# Nanobody mutations against a DUF2007 domain-containing protein

The target is a DUF2007 domain-containing protein from Alphaproteobacteria.

Target sequence: MIAIIKTNNPVTMSFARSVLQDSDIGFFMADVNASILEGSVGAILIRLMIIDEDEADARKALIAAGLEKELEPPSK

Starting nanobody, numbered sequentially: QVQLQESGGGLVQAGGSLRLSCAASGNTSSINPMGWYRQAPGKEREFVAGISGAGSYYADSVKGRFTISRDNAKNTVYLQMNSLKPEDTAVYYCAALDGEVSESYWGQGTQVTVSS

All structures and outcomes here reflect a computed picture of the interface, and none is a laboratory measurement.

## Valine in place of Tyr57, leucine in place of Ser104

This mutant is expected to be a much weaker binder than the starting design, which is the initial template. There, Tyr57 in CDR2 lies across target Phe15, Ser18, Val19, Asp22 and Ala65, while Ser104 in CDR3 meets target Val11. The mutant cannot be placed reliably, perhaps because valine is too short to replace the ring.

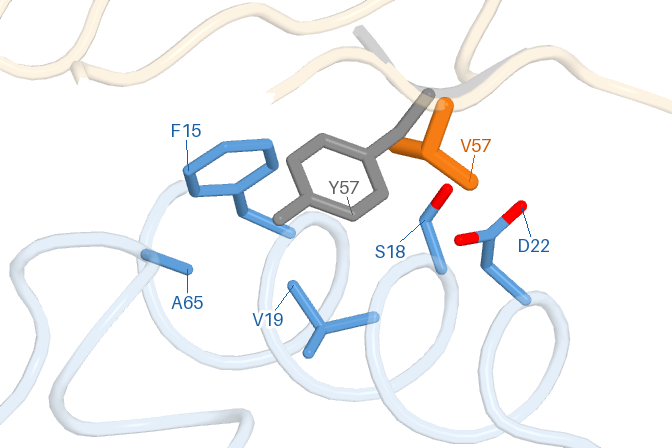
Valine (orange) in place of Tyr57 (gray), overlaid on the template's pose, with target Phe15, Ser18, Val19, Asp22 and Ala65 (blue). Each close-up shows one of several predicted models, with close polar atoms joined by dashes; the description keeps to bonds found in a majority of the models.

## Tryptophan in place of Pro33, tyrosine in place of Gly50, tryptophan in place of Glu100

A much weaker binder is expected, and no clear binding mode emerges. In the template, Pro33 rests on target Phe15, Gly50 grazes the same ring, and Glu100 brushes target Lys69. Two new aromatic side chains may overcrowd the space around target Phe15.

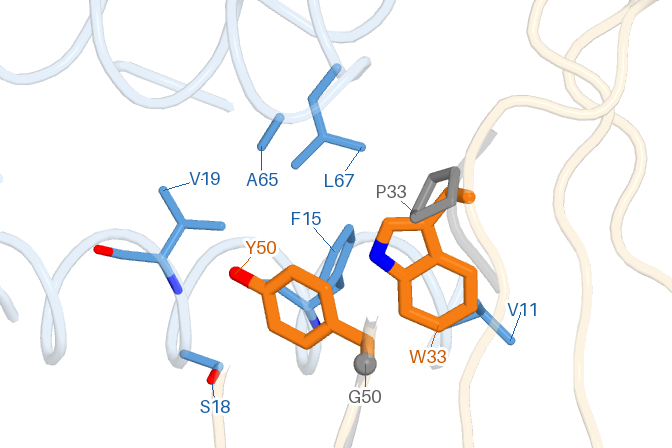
Tryptophan in place of Pro33 and tyrosine in place of Gly50, overlaid on the template's pose, with target Phe15, Ser18 and Leu67.

## Alanine in place of Tyr57, glutamine in place of Glu100

The pair is expected to give a weaker binder, whose placement is uncertain. Glu100 has little contact with target Lys69 to lose, so removing the broad tyrosine ring from the target's helices is the likelier cause.

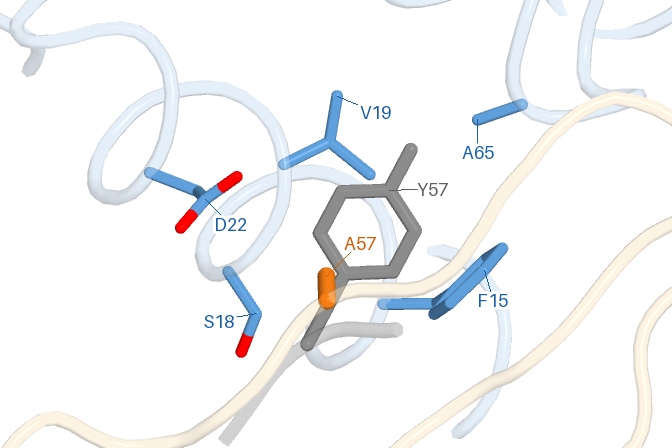
Alanine in place of Tyr57, with target Phe15, Ser18, Val19, Asp22 and Ala65.

## Valine in place of Ile51, arginine in place of Tyr57, glycine in place of Ser104

This mutant is also expected to be a weaker binder, and its contacts are unresolved. Arginine could in principle pair with target Asp22, but may cover target Phe15 and Val19 poorly. Glycine also removes the side chain that meets target Val11, whereas Ile51 only skims target Phe15.

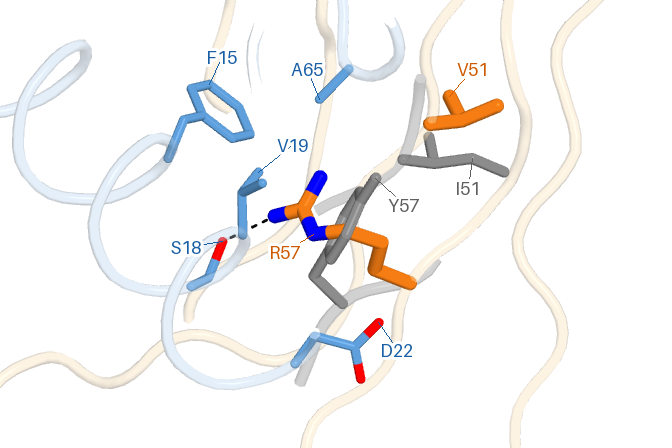
Arginine in place of Tyr57 and valine in place of Ile51, with target Phe15, Val19 and Asp22.

## Arginine in place of Ala54, leucine in place of Tyr58

The prediction is for a weaker binder. Arginine sits against target Ala64 as alanine does, and leucine gives up only a faint touch on target Ser18. These small differences do not explain the result.

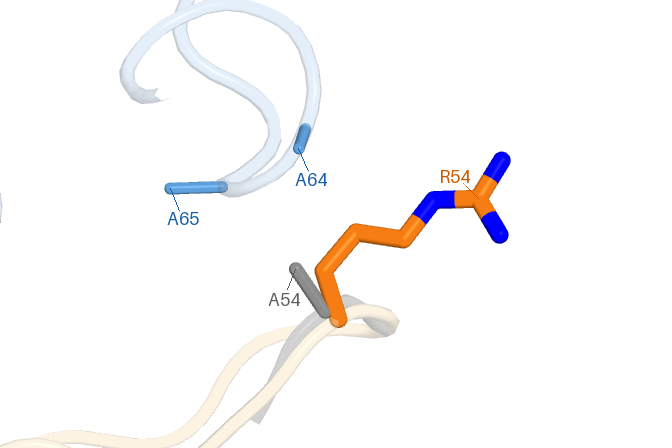
Arginine in place of Ala54, with target Ala64 and Ala65.

## Isoleucine in place of Pro33, serine in place of Gly53, threonine in place of Gly99

This mutant is expected to be a stronger binder and becomes the template. Ile33 in CDR1 keeps the contact with target Phe15 and also reaches target Leu67, plausibly burying more nonpolar surface. Ser53 makes no lasting contact, and Thr99 only brushes the target.

Elsewhere, binder Leu97 now meets target Thr12, and binder Glu100 forms a salt bridge with target Lys69. Binder Ser52 loses its packing against target Ala65 but keeps the hydrogen bond. The gain cannot be assigned to any one mutation.

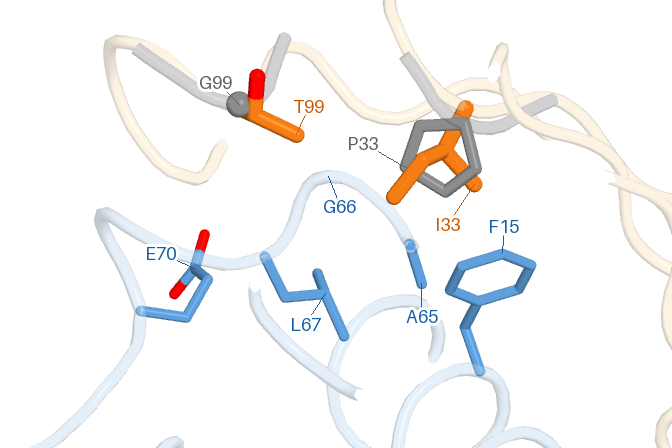
Isoleucine in place of Pro33 and threonine in place of Gly99, with target Phe15, Gly66, Leu67 and Glu70.

## Glutamine in place of Ile33, phenylalanine in place of Ile51, valine in place of Ala54

Together these are expected to make a much weaker binder, with no dependable pose. Polar glutamine probably suits target Phe15 and Leu67 less well than isoleucine does. Ile51 and Ala54 hardly reach the target, though enlarging them could disturb CDR2.

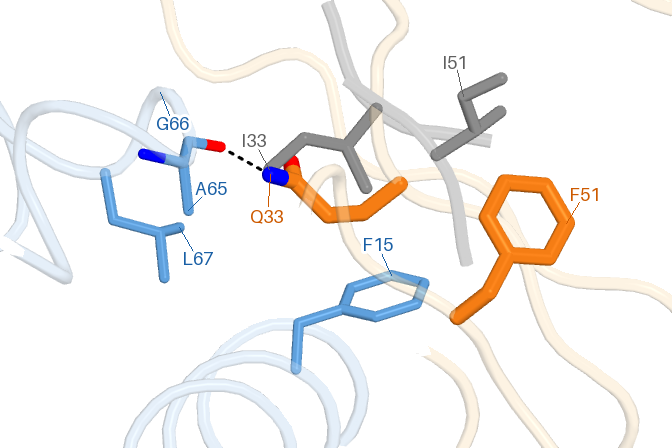
Glutamine in place of Ile33 and phenylalanine in place of Ile51, with target Phe15 and Leu67.

## Threonine in place of Ser52, serine in place of Glu100, glycine in place of Ser104

The expected result is a much weaker binder, with no settled orientation. In the template, Ser52 hydrogen-bonds to the backbone of target Ala65, Glu100 pairs with target Lys69, and Ser104 meets target Val11. Disturbing several anchors at once may be too much for this interface.

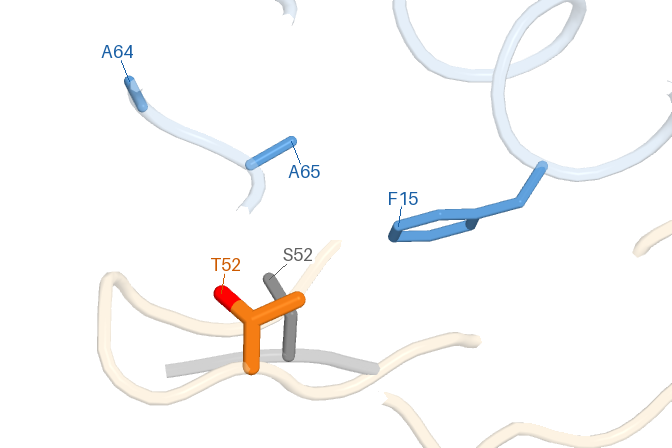
Threonine in place of Ser52, with target Phe15, Ala64 and Ala65.

## Leucine in place of Ala54, tryptophan in place of Tyr57

This combination is expected to be a weaker binder. Leucine makes fuller contact with target Ala64, and binder Lys63 gains a salt bridge to target Asp22. However, tryptophan loses tyrosine's contact with target Ser18, and binder Ser52 comes away from target Phe15, suggesting that the larger ring fits less neatly.

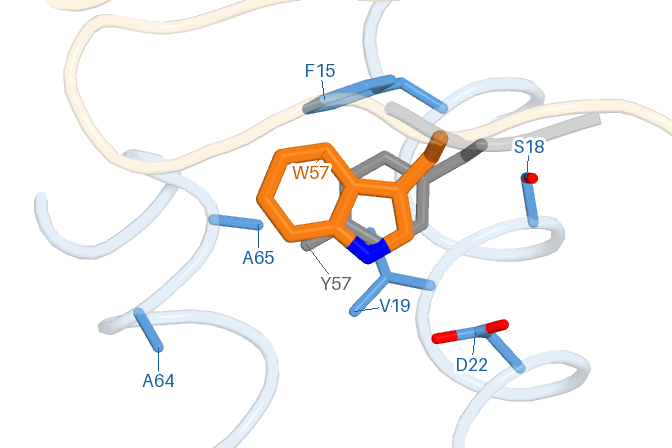
Tryptophan in place of Tyr57, with target Phe15, Ser18, Val19 and Asp22.

## Isoleucine in place of Ser52, leucine in place of Tyr57, histidine in place of Glu103

Again a weaker binder is expected. Isoleucine touches target Phe15 and Ala65 but has no hydroxyl to bond with the latter's backbone, and leucine falls short of target Asp22 and Ala65. Binder Leu97 also loses target Thr12. These losses probably matter more than position 103, which just grazes target Asn9 in either form.

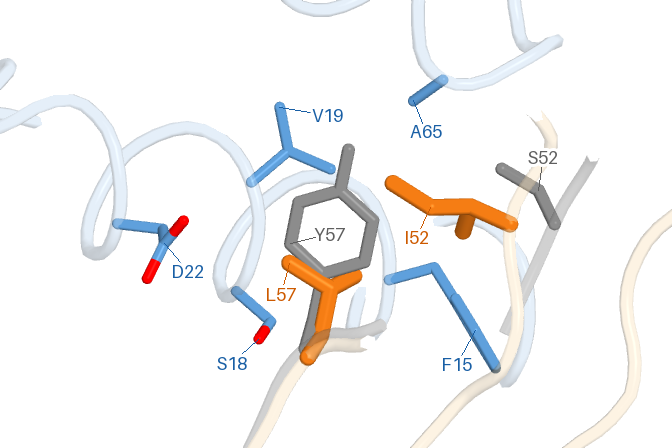
Leucine in place of Tyr57 and isoleucine in place of Ser52, with target Phe15, Asp22 and Ala65.

## Valine in place of Ile33, glutamate in place of Gly50, methionine in place of Ser102

This mutant is expected to be a much weaker binder, and its modelled position is unreliable. Methionine lacks the hydroxyl with which Ser102 bonds to target Glu70. Glutamate may also force a charge against target Phe15, while valine shortens the reach toward target Leu67.

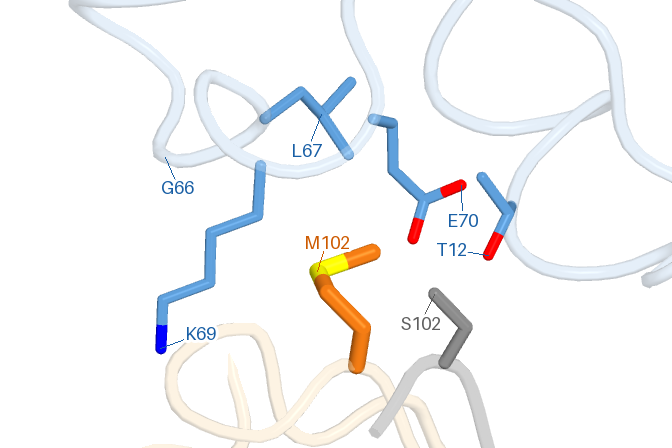
Methionine in place of Ser102, with target Thr12, Lys69 and Glu70.

## Isoleucine in place of Leu97, alanine in place of Ser104

These mutations are expected to yield a weaker binder. Isoleucine keeps target Thr12 and adds target Val11, which alanine still touches. Binder Tyr37 and Ala95 gain interactions with that valine too, so the contacts leave the decline unexplained.

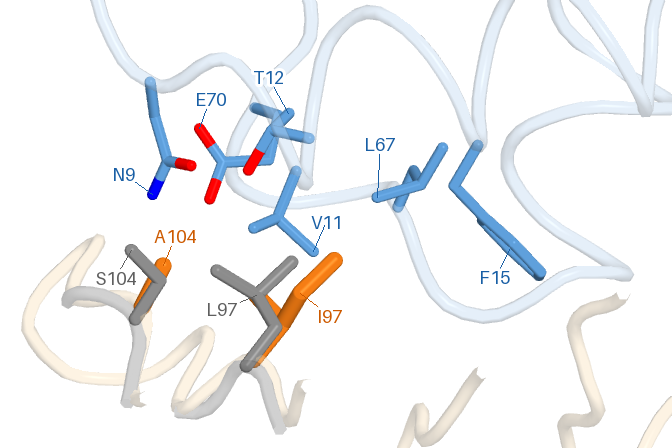
Isoleucine in place of Leu97 and alanine in place of Ser104, with target Asn9, Val11 and Thr12.

## Arginine in place of Ile51, alanine in place of Ser56, aspartate in place of Ser102

A stronger binder is expected, and all three mutations enter the template. Asp102 keeps the hydrogen bond from its backbone to target Asn9, and trades serine's bond to target Glu70 for bonds to target Thr7, Asn9 and Thr12. A carboxylate suits these hydroxyl and amide donors, which may outweigh the like charge of target Glu70 nearby.

Binder Leu97 and Thr99 also gain packing against target Val11 and Glu70, respectively, while binder Ser52 loses target Phe15. Arg51 and Ala56 have little or no target contact, making aspartate the likeliest contributor, though it is not tested alone.

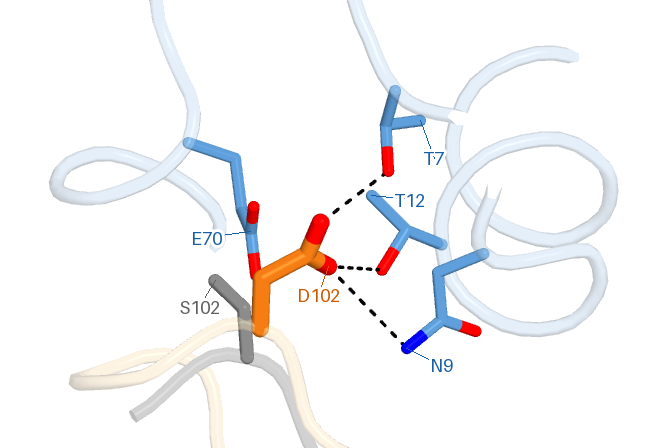
Aspartate in place of Ser102, with target Thr7, Asn9, Thr12 and Glu70.

## Aspartate in place of Ser29, isoleucine in place of Arg51, serine in place of Asp102

This mutant is expected to be a weaker binder. Serine regains its bond to target Glu70 but loses aspartate's side-chain bonds to target Thr7, Asn9 and Thr12. Position 29 stays off the interface. The result supports a role for Asp102, although position 51 reverts alongside it.

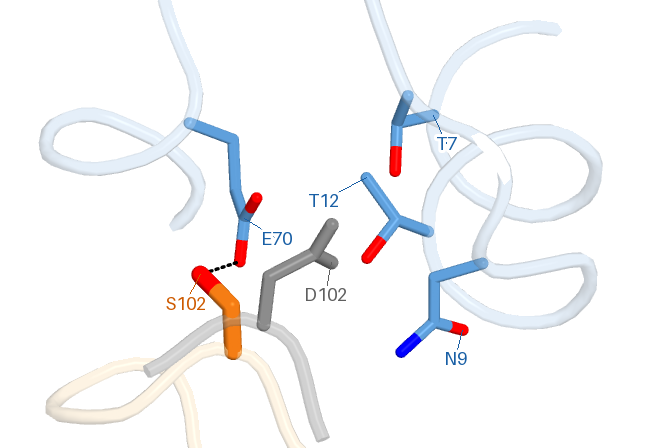
Serine in place of Asp102, with target Thr7, Asn9, Thr12 and Glu70.

## Valine in place of Ile33, glutamine in place of Asp102, isoleucine in place of Ser104

Here the prediction is a much weaker binder without a well-defined complex. Longer, neutral glutamine may not reproduce aspartate's hydrogen bonds, and isoleucine cannot make the side-chain bond that Ser104 now forms with target Asn9. Valine may also cover less of target Phe15 and Leu67.

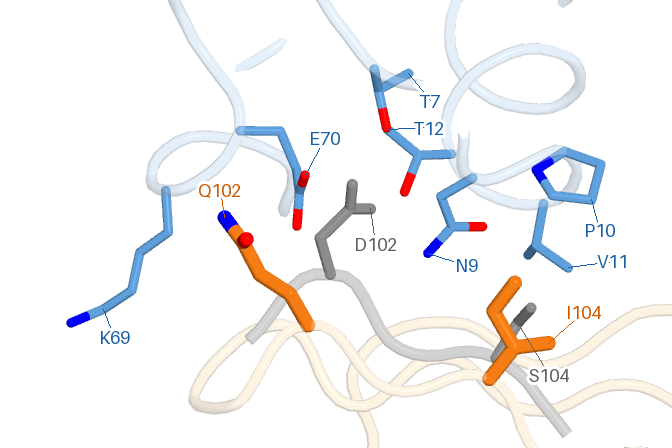
Glutamine in place of Asp102 and isoleucine in place of Ser104, with target Thr7, Asn9, Val11 and Thr12.

## Leucine in place of Ala54, serine in place of Glu100

The pair is expected to make a stronger binder and joins the template. Leucine settles against target Ala64, which alanine hardly reaches, and serine hydrogen-bonds to target Lys69, where glutamate packs in the preceding template. Binder Phe47 gains target Phe15, while Asp102 loses its side-chain bond to target Asn9.

Each mutation appears earlier in a mutant predicted to be weaker, so those results may reflect the accompanying mutations or the older template.

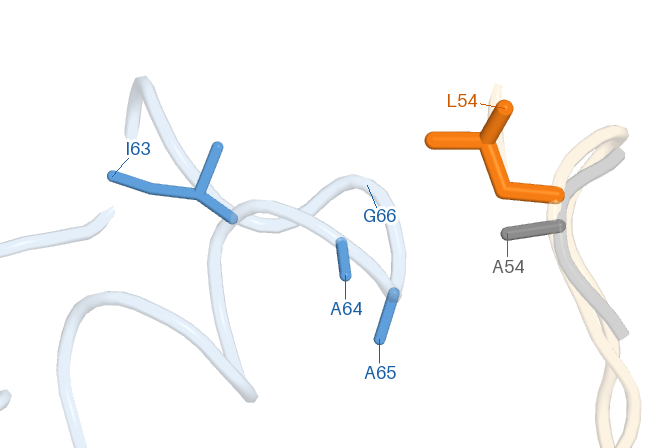
Leucine in place of Ala54, with target Ile63, Ala64, Ala65 and Gly66.

## Phenylalanine in place of Gly50, valine in place of Leu54, glutamine in place of Asp102

This mutant is expected to be a much weaker binder and finds no convincing pose. Phenylalanine may collide with target Phe15, valine has less reach toward target Ala64, and glutamine may disrupt the bonds to target Thr7 and Thr12.

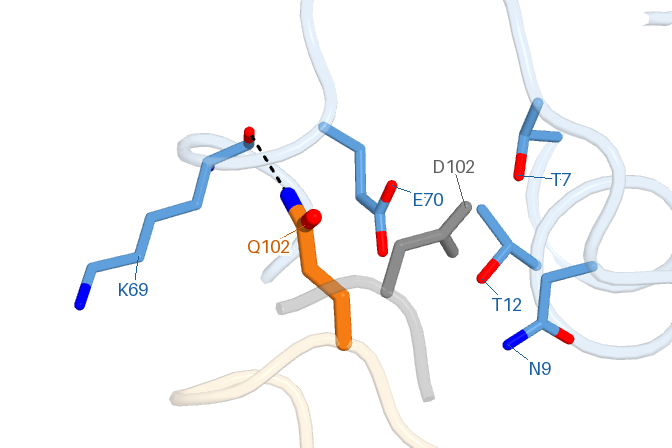
Glutamine in place of Asp102, with target Thr7, Asn9, Thr12 and Glu70.

## Valine in place of Gly50, leucine in place of Tyr57, serine in place of Asp102

A much weaker binder is again expected, with its contacts uncertain. Leu57 and Ser102 each give up contacts in earlier mutants, and valine adds bulk beside target Phe15. Every mutant replacing Gly50 fares far worse, hinting at a lack of room, though each carries other mutations.

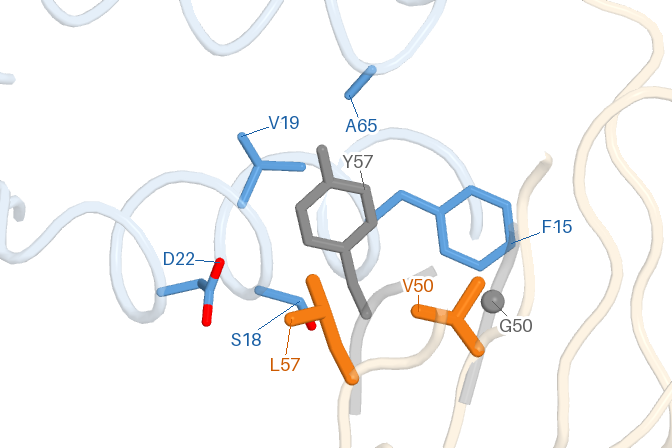
Leucine in place of Tyr57 and valine in place of Gly50, with target Phe15, Ser18 and Val19.

## Methionine in place of Arg51, phenylalanine in place of Leu97, isoleucine in place of Ser100

These mutations are expected to produce a much weaker binder, with no trustworthy placement. Phenylalanine may be too bulky where Leu97 meets target Val11 and Thr12, and isoleucine has no hydroxyl for target Lys69. Arg51 has little direct contact to lose.

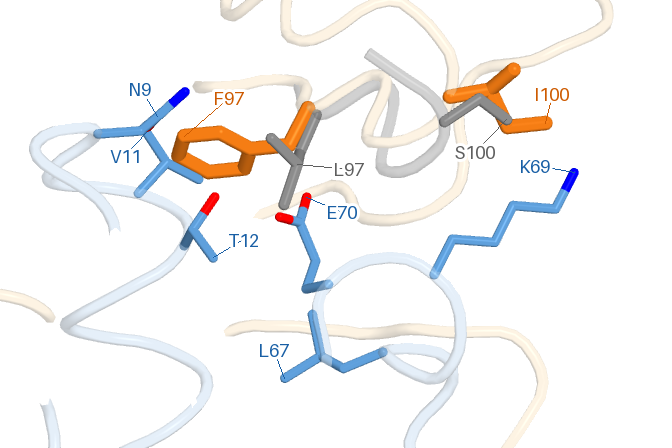
Phenylalanine in place of Leu97 and isoleucine in place of Ser100, overlaid on the template's pose, with target Val11, Thr12 and Lys69.

## The final template and the target's preferences

The best design carries Ile33, Arg51, Ser53, Leu54, Ala56, Thr99, Ser100 and Asp102. It is expected to be a much stronger binder than the starting nanobody, and its interface is predicted with confidence.

Final sequence: QVQLQESGGGLVQAGGSLRLSCAASGNTSSINIMGWYRQAPGKEREFVAGRSSLGAYYADSVKGRFTISRDNAKNTVYLQMNSLKPEDTAVYYCAALDTSVDESYWGQGTQVTVSS

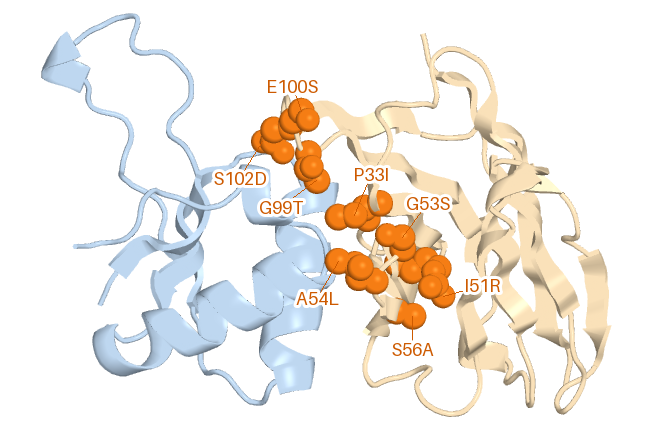
The final complex, with the target pale blue, the binder pale orange and side chains that differ from the start as orange spheres.

The predictions favor close, largely nonpolar coverage of the target's helices: Tyr57 spanning target Phe15, Ser18, Val19, Asp22 and Ala65, Ile33 on target Phe15 and Leu67, Leu54 on target Ala64, and Leu97 on target Val11 and Thr12. The binder's framework aromatics Tyr37, Phe47 and Trp106, never varied, complete this surface.

Around it, they favor short polar side chains: Asp102 for target Thr7 and Thr12, Ser104 for target Asn9, Ser100 for target Lys69, and Ser52 for the backbone of target Ala65.

Because every mutant combines mutations, preferences at single positions are inferences. With that limit, the predictions argue against replacing the binder's Tyr57, Ser52 or Ser104, adding a side chain at position 50, or using a polar residue at 33, an aromatic ring at 97 or a long neutral side chain at 102.